# Fitting an antibody to the sulfhydryl oxidase Erv1

A surface that mixes exposed aromatic rings with charged side chains poses a chemical problem: a binder must cover the nonpolar patches while compensating the polar groups it takes out of water. This site, on the ERV/ALR domain of the mitochondrial FAD-linked sulfhydryl oxidase Erv1 from Schizosaccharomyces pombe, spread such a mixture across several helices and a loop.

Target sequence: RLPDVAELGRSTWTFLHAMAANFPKNPTPTQQNDMSSFLYNFSKFYPCWSCAEDLRIWMAKYGNSPRVDSRESLCEWICEAHNDVNERLGKPLFNCQVWSKKA

Starting antibody Fv: VH: QVQLVQSGAEVKKPGSSVKVSCKASGGIFDSYAISWVRQAPGQGLEYLGYIVPLRDAANYNEKFKGRVTITADKSTSTAYMELSSLRSEDTAVYYCARGRSGASPGSYYYGVWGQGTMVTVSS VL: DVVMTQSPLSLPVTLGQPASISCRSSQSVVDRNGYTRLNWFQQRPGQSPRRLIYKASDRDSGVPDRFSGSGSGTDFTLKISRVEAEDVGVYYCMQVSDWTVTFGQGTKLEIK

Predicted structure:
């Protein structure tokens, strides 16, 4: 049985935040490009077409390309992506500036 | 740190096209936005568009949509800006710019600039 | 579209004295996450622009501490505590919005 959209979303954010928290503090050029490539490909294949399209639109806005130069930057970026979704859903927003410093 | 080196000055006739290159060296290319900005003689700065090489799509200032094409070649770490149907008012210095490392959207863009490429459009 | 308005457009200053440049945006440049997407650039004569300030108040790498940025929402200021001869040039504010980048008109700083 496939998860519904809400269940998939919760599991996905758990994964993305965990992935960011485990990203290297000082990533190599290869690690940076690989993570950025993963996030763009993720946005193409996420199995909710309208959700994936919304994410791609947000990622295309100026200033919203993945920030992969450090763990802190990536954690902050994931938090910002999450806030874009939460705002569209009417959910509370995280304070991403505090969130990124915990990583 | 990354350095952006642009192609040399060009003199073009009205109606033709120009393609300016911007090569990144000493740093990362694929995952950072490369933006293009121009400055006519004695005038201010004007945004043209940008590309993130990994996204494989460019975004353009609507003023230039249809005349400007921005591309990137990851294998050579080089971005290109092509402007077609040139007019005398397109005479300007054309700059590429890339962000530098940072924790926020505001710091990720325009931290590093190329030396500029003078494009002169005259009959 | 967001309009960026600088004041003054021409700023003659005596060496060693402070200088202040104002930038006003037609709408807030603070995003939903509280980041102020406001930058300041310096362009010395004959050179490429150089970023001085990002996030309204953070100095870029290698920028002397005599440069400071402040402000919030729609009103921003670049200050030079003591103007030096090398500070001659044109100063631009710039905002980054969702789909556009807008520069102010520029402020020409010159030594009187």
């Amino acid at each position: 049985r496939l998860p519904d959209v809400a269940e998939l979303g919760r599991s996905t954010w758990t994964f993305l935040h965990a992935m960011a928290a485990n990203f290297p503090k000082n990533p190599t050029p290869t690690q940076q490009n690989d993570m950025s490539s993963f996030l763009y490909n993720f946005s193409k294949f996420y199995p909710c077409w309208s959700c994936a399209e919304d994410l791609r639109i947000w990622m295309a806005k100026y200033g919203n390309s993945p920030r992969v130069d450090s763990r802190e930057s990536l954690c902050e970026w994931i938090c910002e992506a999450h806030n874009d979704v939460n705002e569209r859903l009417g959910k509370p927003l995280f304070n991403c500036q505090v969130w990124s410093k915990k990583a | 740190q990354v350095q952006l080196v642009q192609s040399g000055a060009e003199v073009k006739k009205p109606g033709s096209s120009v393609k300016v290159s911007c090569k990144a060296s000493g740093g990362i290319f694929d995952s950072y936005a490369i933006s293009w900005v121009r400055q006519a003689p004695g005038q201010g700065l004007e945004y043209l568009g940008y590309i993130v090489p990994l996204r494989d799509a460019a975004n353009y200032n609507e003023k230039f949509k249809g005349r400007v094409t921005i591309t990137a070649d990851k294998s050579t770490s080089t971005a290109y800006m092509e402007l077609s149907s040139l007019r005398s008012e397109d005479t300007a210095v054309y700059y590429c710019a890339r962000g530098r490392s940072g924790a926020s959207p505001g710091s990720y863009y325009y931290g590093v600039w190329g030396q500029g490429t003078m494009v002169t459009v005259s009959s | 579209d967001v309009v960026m308005t600088q004041s003054p457009l021409s700023l003659p200053v005596t060496l060693g004295q402070p200088a202040s440049i104002s930038c006003r945006s037609s709408q807030s440049v603070v995003d939903r996450n509280g980041y102020t997407r406001l930058n300041w650039f310096q362009q010395r004569p004959g050179q490429s622009p150089r970023r001085l300030i990002y996030k309204a108040s953070d100095r870029d790498s290698g920028v002397p501490d005599r440069f400071s940025g402040s402000g919030s929402g729609t009103d921003f200021t670049l200050k030079i505590s003591r103007v030096e001869a090398e500070d001659v040039g044109v100063y631009y504010c710039m905002q980054v919005s969702d789909w556009t980048v807008t520069f102010g008109q520029g402020t020409k700083l010159e030594i009187k």

All structures and changes in binding were computed, and none was measured. Numbering is sequential along each chain. Antibody residues carry the prefix VH or VL, and unprefixed residues belong to the target. Each candidate was made from, and compared with, the best design so far, called the incumbent.

## CDR-H1 and CDR-H3 around the target loop

Candidate 1 combined VH S31D and VH Y108E. The serine had hydrogen-bonded to N33, while the tyrosine had bonded to the P66 backbone and lain against R67. Predicted binding was weaker. The pose shifted, leaving the aspartate just brushing Y62 and the glutamate without a steady partner. Both acids apparently gave up contacts without replacing them.

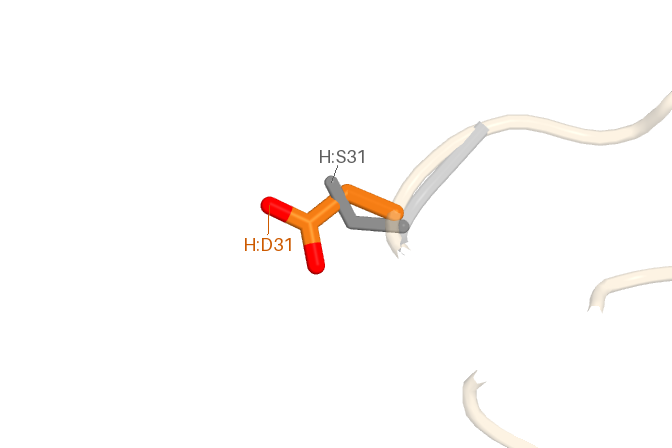
VH S31D is shown with the old binder laid onto the new pose, old side chain gray and new orange; target residues, blue in the close-ups, are too distant to appear here. Only one of the repeated predictions is pictured each time, with dashes for its possible hydrogen bonds; some don't hold up in repeat predictions, and the text doesn't count them.

Candidate 2 carried VH D30I, VH P105K and VH Y108R. The aspartate had touched N33, the proline G63, R67 and E80, and the tyrosine P66 and R67. A predicted gain made this the incumbent. The isoleucine stayed against N33, while the lysine formed a salt bridge with E80 and the arginine with D69, although both lay near the positive R67. Charge pairing or the more hydrophobic contact at N33 may have helped, but their shares could not be separated.

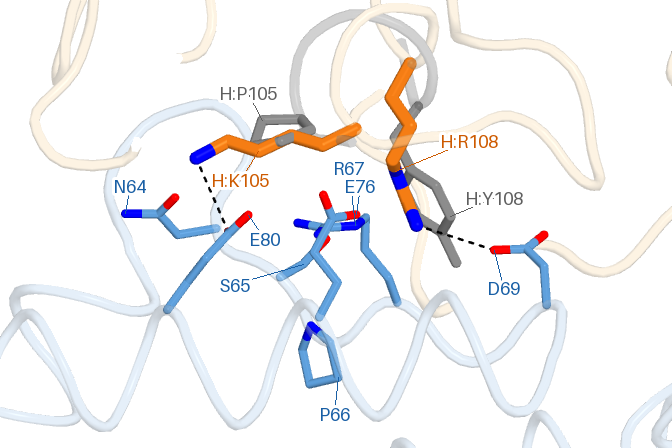
VH P105K and VH Y108R are shown with target residues including R67, D69 and E80.

Candidate 3 introduced VH I30N at the N33 contact, VH K105P at the E80 bridge, and VL R32S, where arginine had paired with D84 and E87. The combination was expected to reduce affinity. The asparagine and serine made only glancing contacts, and the proline rested on R67 and E76. Lost packing, lost salt bridges or both could have been responsible.

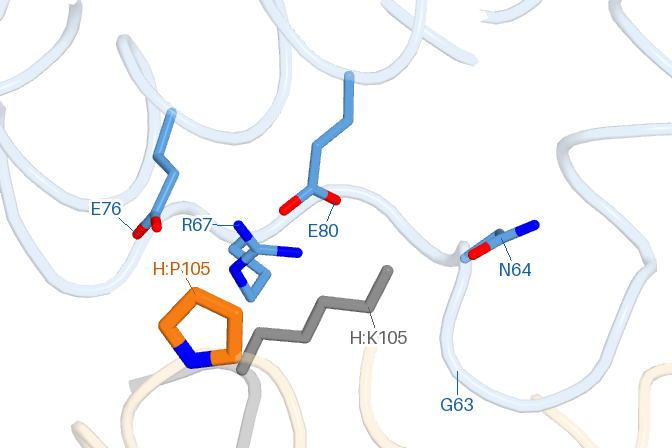
VH K105P is shown with target residues including R67, E76 and E80.

Candidate 4, VH A103P, replaced an alanine that had only grazed D69 and S73. Predicted binding was essentially unchanged, and the incumbent stayed. Proline skimmed the same residues and E76, suggesting that this side chain contributed little.

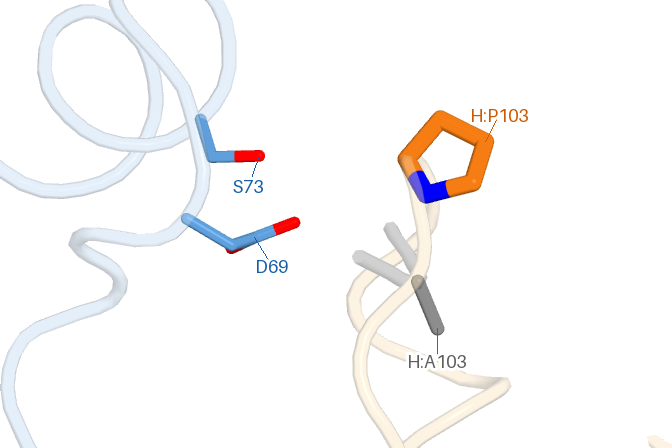
VH A103P is shown beside target D69 and S73.

## CDR-H1 against the helix

Candidate 5 made the mutation VH I28Y, where isoleucine had rested on P29 and Q32. The result was a predicted loss. Tyrosine reached N33 and V68 and hydrogen-bonded to S36 and the Q32 backbone, but left P29. New hydrogen bonds must repay the cost of displacing water, and these may not have made up for the isoleucine's nonpolar fit.

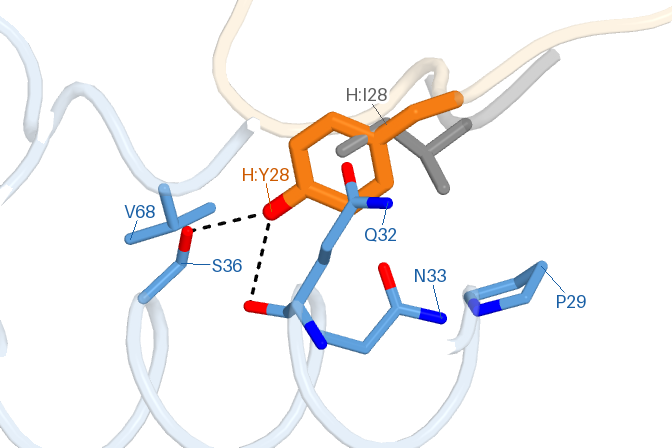
VH I28Y is shown with target P29, Q32, N33, S36 and V68.

Candidate 6 changed the same isoleucine through VH I28S. Predicted binding weakened. Serine kept the Q32 contact and bonded to N33, but also left P29. Since both a large and a small hydroxyl-bearing residue fared worse, aliphatic packing probably mattered more here than hydrogen bonding.

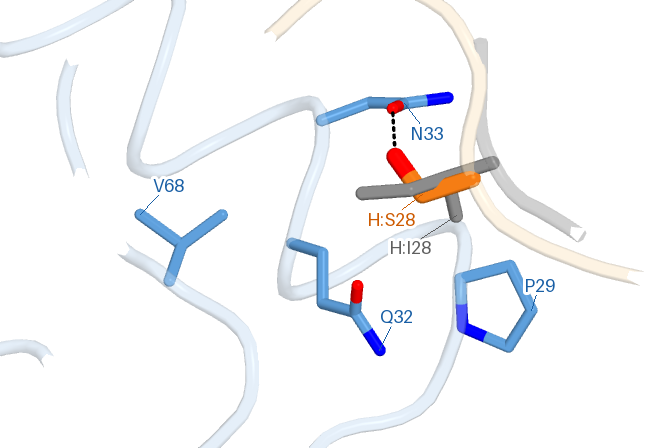
VH I28S is shown with target P29, Q32, N33 and V68.

## CDR-H2, the light chain and the surroundings of Y62

Candidate 7 joined VH R55F, VL W99Q and VL V101L. The arginine had contacted Y40 and A60, the tryptophan I57, A60 and K61, and the valine Y62. Together they gave a predicted loss. Phenylalanine added M59 and P66 to the arginine's partners, but glutamine scarcely reached K61, and leucine scarcely reached Y62. Thinner light-chain packing may have outweighed any benefit from the new ring.

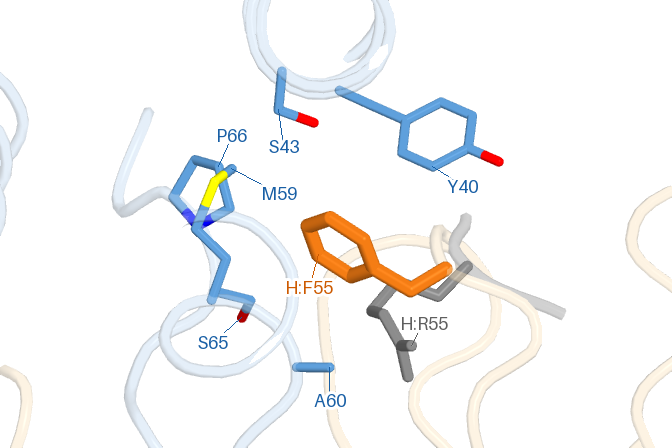
VH R55F is shown with target residues including Y40, M59, A60 and P66.

Candidate 8 combined VH Y109F, against Y62 and G63, with VL R32S at the D84 and E87 bridges and VL W99Y at the patch of I57, A60 and K61. Predicted affinity held about level, so none was kept. Phenylalanine preserved its position's contacts, tyrosine retained K61, and serine lost both bridges. Those bridges thus seemed dispensable, unless the other mutations compensated.

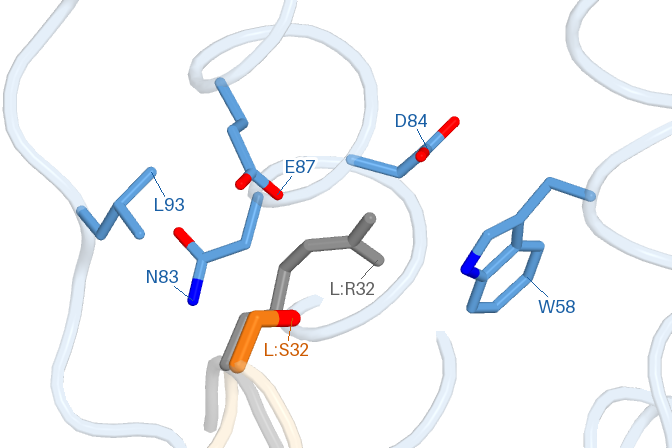
VL R32S is shown with target residues including D84, E87 and L93.

Candidate 9 carried VH L54Y, VL G34Q and VL W99N. The leucine had lain across S36, S37 and Y40, the glycine had grazed Q97, and the tryptophan had covered I57, A60 and K61. Predicted binding was far weaker. Tyrosine lost S36, glutamine added no firm contact, and asparagine only brushed K61. Again a polar amide at VL 99 accompanied a loss, though the added bulk at the other positions could also have hurt.

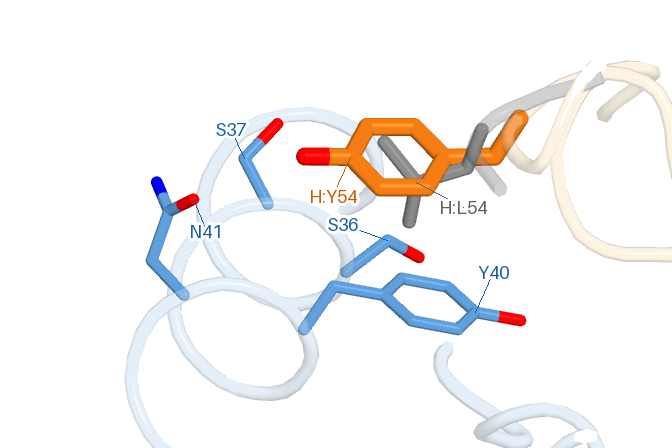
VH L54Y is shown with target S36, S37, Y40 and N41.

Candidate 10 paired VH R108H with VL S97Y. The arginine had leaned on R67 and bridged to D69, while the serine had lightly touched Y62. A large predicted loss followed. Histidine kept only R67, and tyrosine found no stable target contact. These contacts did not readily explain so large an effect; the bulky tyrosine may have disturbed CDR-L3.

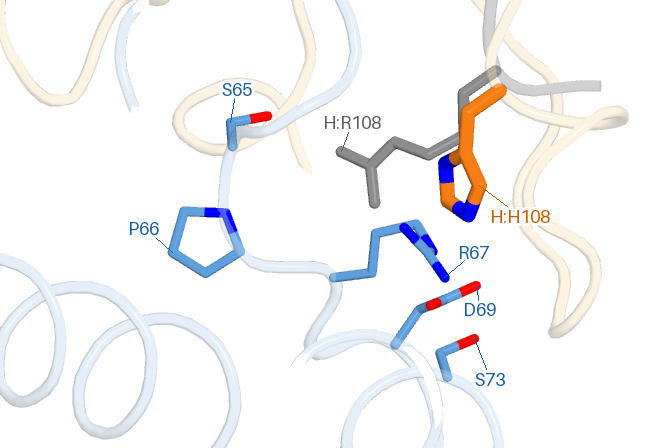
VH R108H is shown with target residues including R67 and D69.

Candidate 11 introduced VH K105N, where lysine had bridged to E80, and VH Y109S, where tyrosine had covered Y62 and G63. Predicted binding hardly moved, and the incumbent remained. Asparagine had no steady partner, and serine only grazed Y62. New contacts from neighboring CDR-H3 residues to D69 and S73 may have offset these losses.

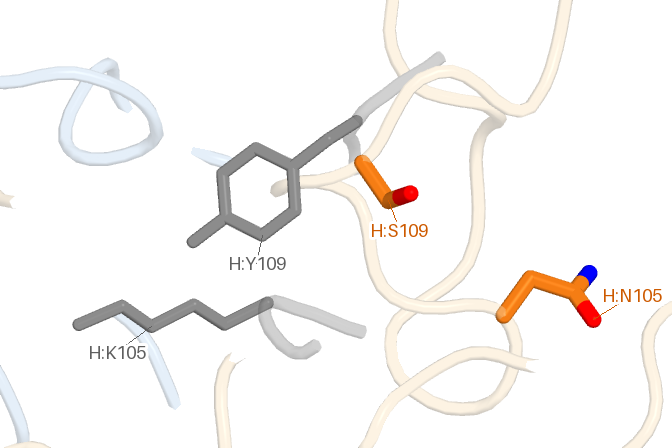
VH K105N and VH Y109S are shown with the old binder laid onto the new pose and no target residue near enough to draw.

Candidate 12 tested VH R55L alone, replacing the arginine against Y40 and A60. This mutation was expected to enhance affinity and was carried forward. Leucine kept both contacts and added M59, while the adjacent VH L54 reached P66. The arginine had formed no salt bridge, so leucine probably covered this largely nonpolar patch without the cost of burying a charge.

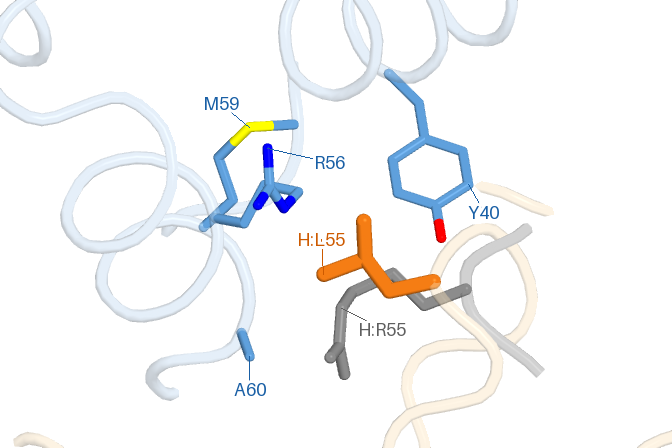
VH R55L is shown with target Y40, R56, M59 and A60.

## CDR-H3 along the loop

Candidate 13 combined VH S101G, at a position without steady target contact, and VH Y110M, where tyrosine had pressed against Y62. The predicted gain was slight, and both mutations entered the incumbent. Glycine lightly touched D69, as methionine did Y62, while VH R108 gained packing and a backbone hydrogen bond at G63. A small adjustment of CDR-H3 seemed a likelier cause than direct contacts from either new residue.

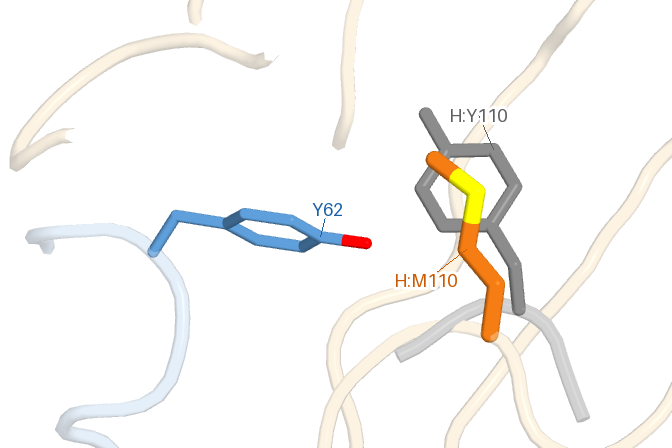
VH Y110M is shown beside target Y62.

Candidate 14, VH R108Y, replaced an arginine that by then contacted G63 and R67 and bridged to E80. Predicted binding was about the same, so arginine stayed. Tyrosine lay against R67 and hydrogen-bonded to D69, apparently trading one set of interactions for another of similar worth.

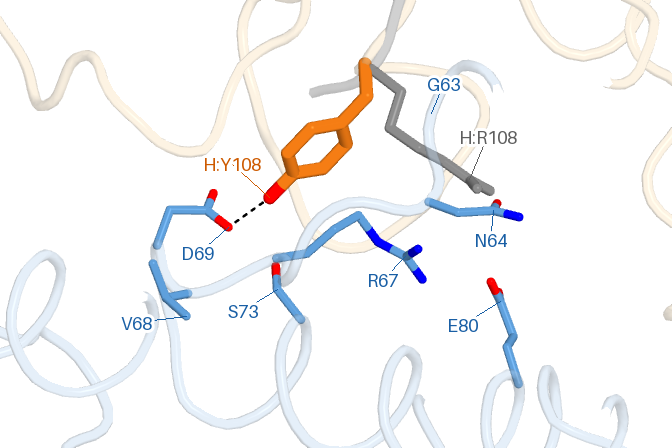
VH R108Y is shown with target residues including G63, R67, D69 and E80.

## The whole interface

Candidate 13 was the best design overall, with predicted binding far stronger than at the start. Its mutations all lay in VH: D30I, R55L, S101G, P105K, Y108R and Y110M.

Final sequence: VH: QVQLVQSGAEVKKPGSSVKVSCKASGGIFISYAISWVRQAPGQGLEYLGYIVPLLDAANYNEKFKGRVTITADKSTSTAYMELSSLRSEDTAVYYCARGRGGASKGSRYMGVWGQGTMVTVSS VL: DVVMTQSPLSLPVTLGQPASISCRSSQSVVDRNGYTRLNWFQQRPGQSPRRLIYKASDRDSGVPDRFSGSGSGTDFTLKISRVEAEDVGVYYCMQVSDWTVTFGQGTKLEIK

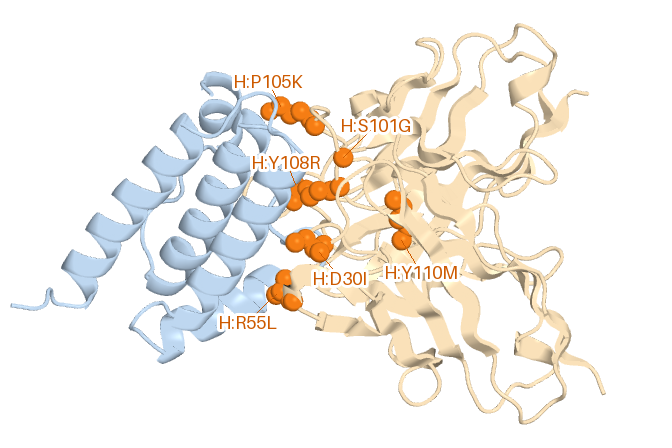
The final complex is shown with the target pale blue, the binder pale orange and the side chains that differ from the start as orange spheres.

The modelled interface centered on Y62, held by residues including VH S35, VH Y50, VL V96 and VL D98. Around it, the predictions favored aliphatic side chains against the helices, most clearly isoleucine at VH 28 and leucine at VH 55. Isoleucine at VH 30, leucine at VH 54 and an aromatic ring at VL 99 also appeared suitable, although they were tested only in combinations. VH 108 accepted arginine or tyrosine, and the salt bridges from VH 105 and VL 32 could be lost in some combinations at little predicted cost.

The predictions argued against exchanging nonpolar packing for hydrogen bonds at VH 28. With less certainty about the individual positions, they also disfavored acids at VH 31 and VH 108, polar amides at VL 99, and bulky rings at VH 54 and VL 97.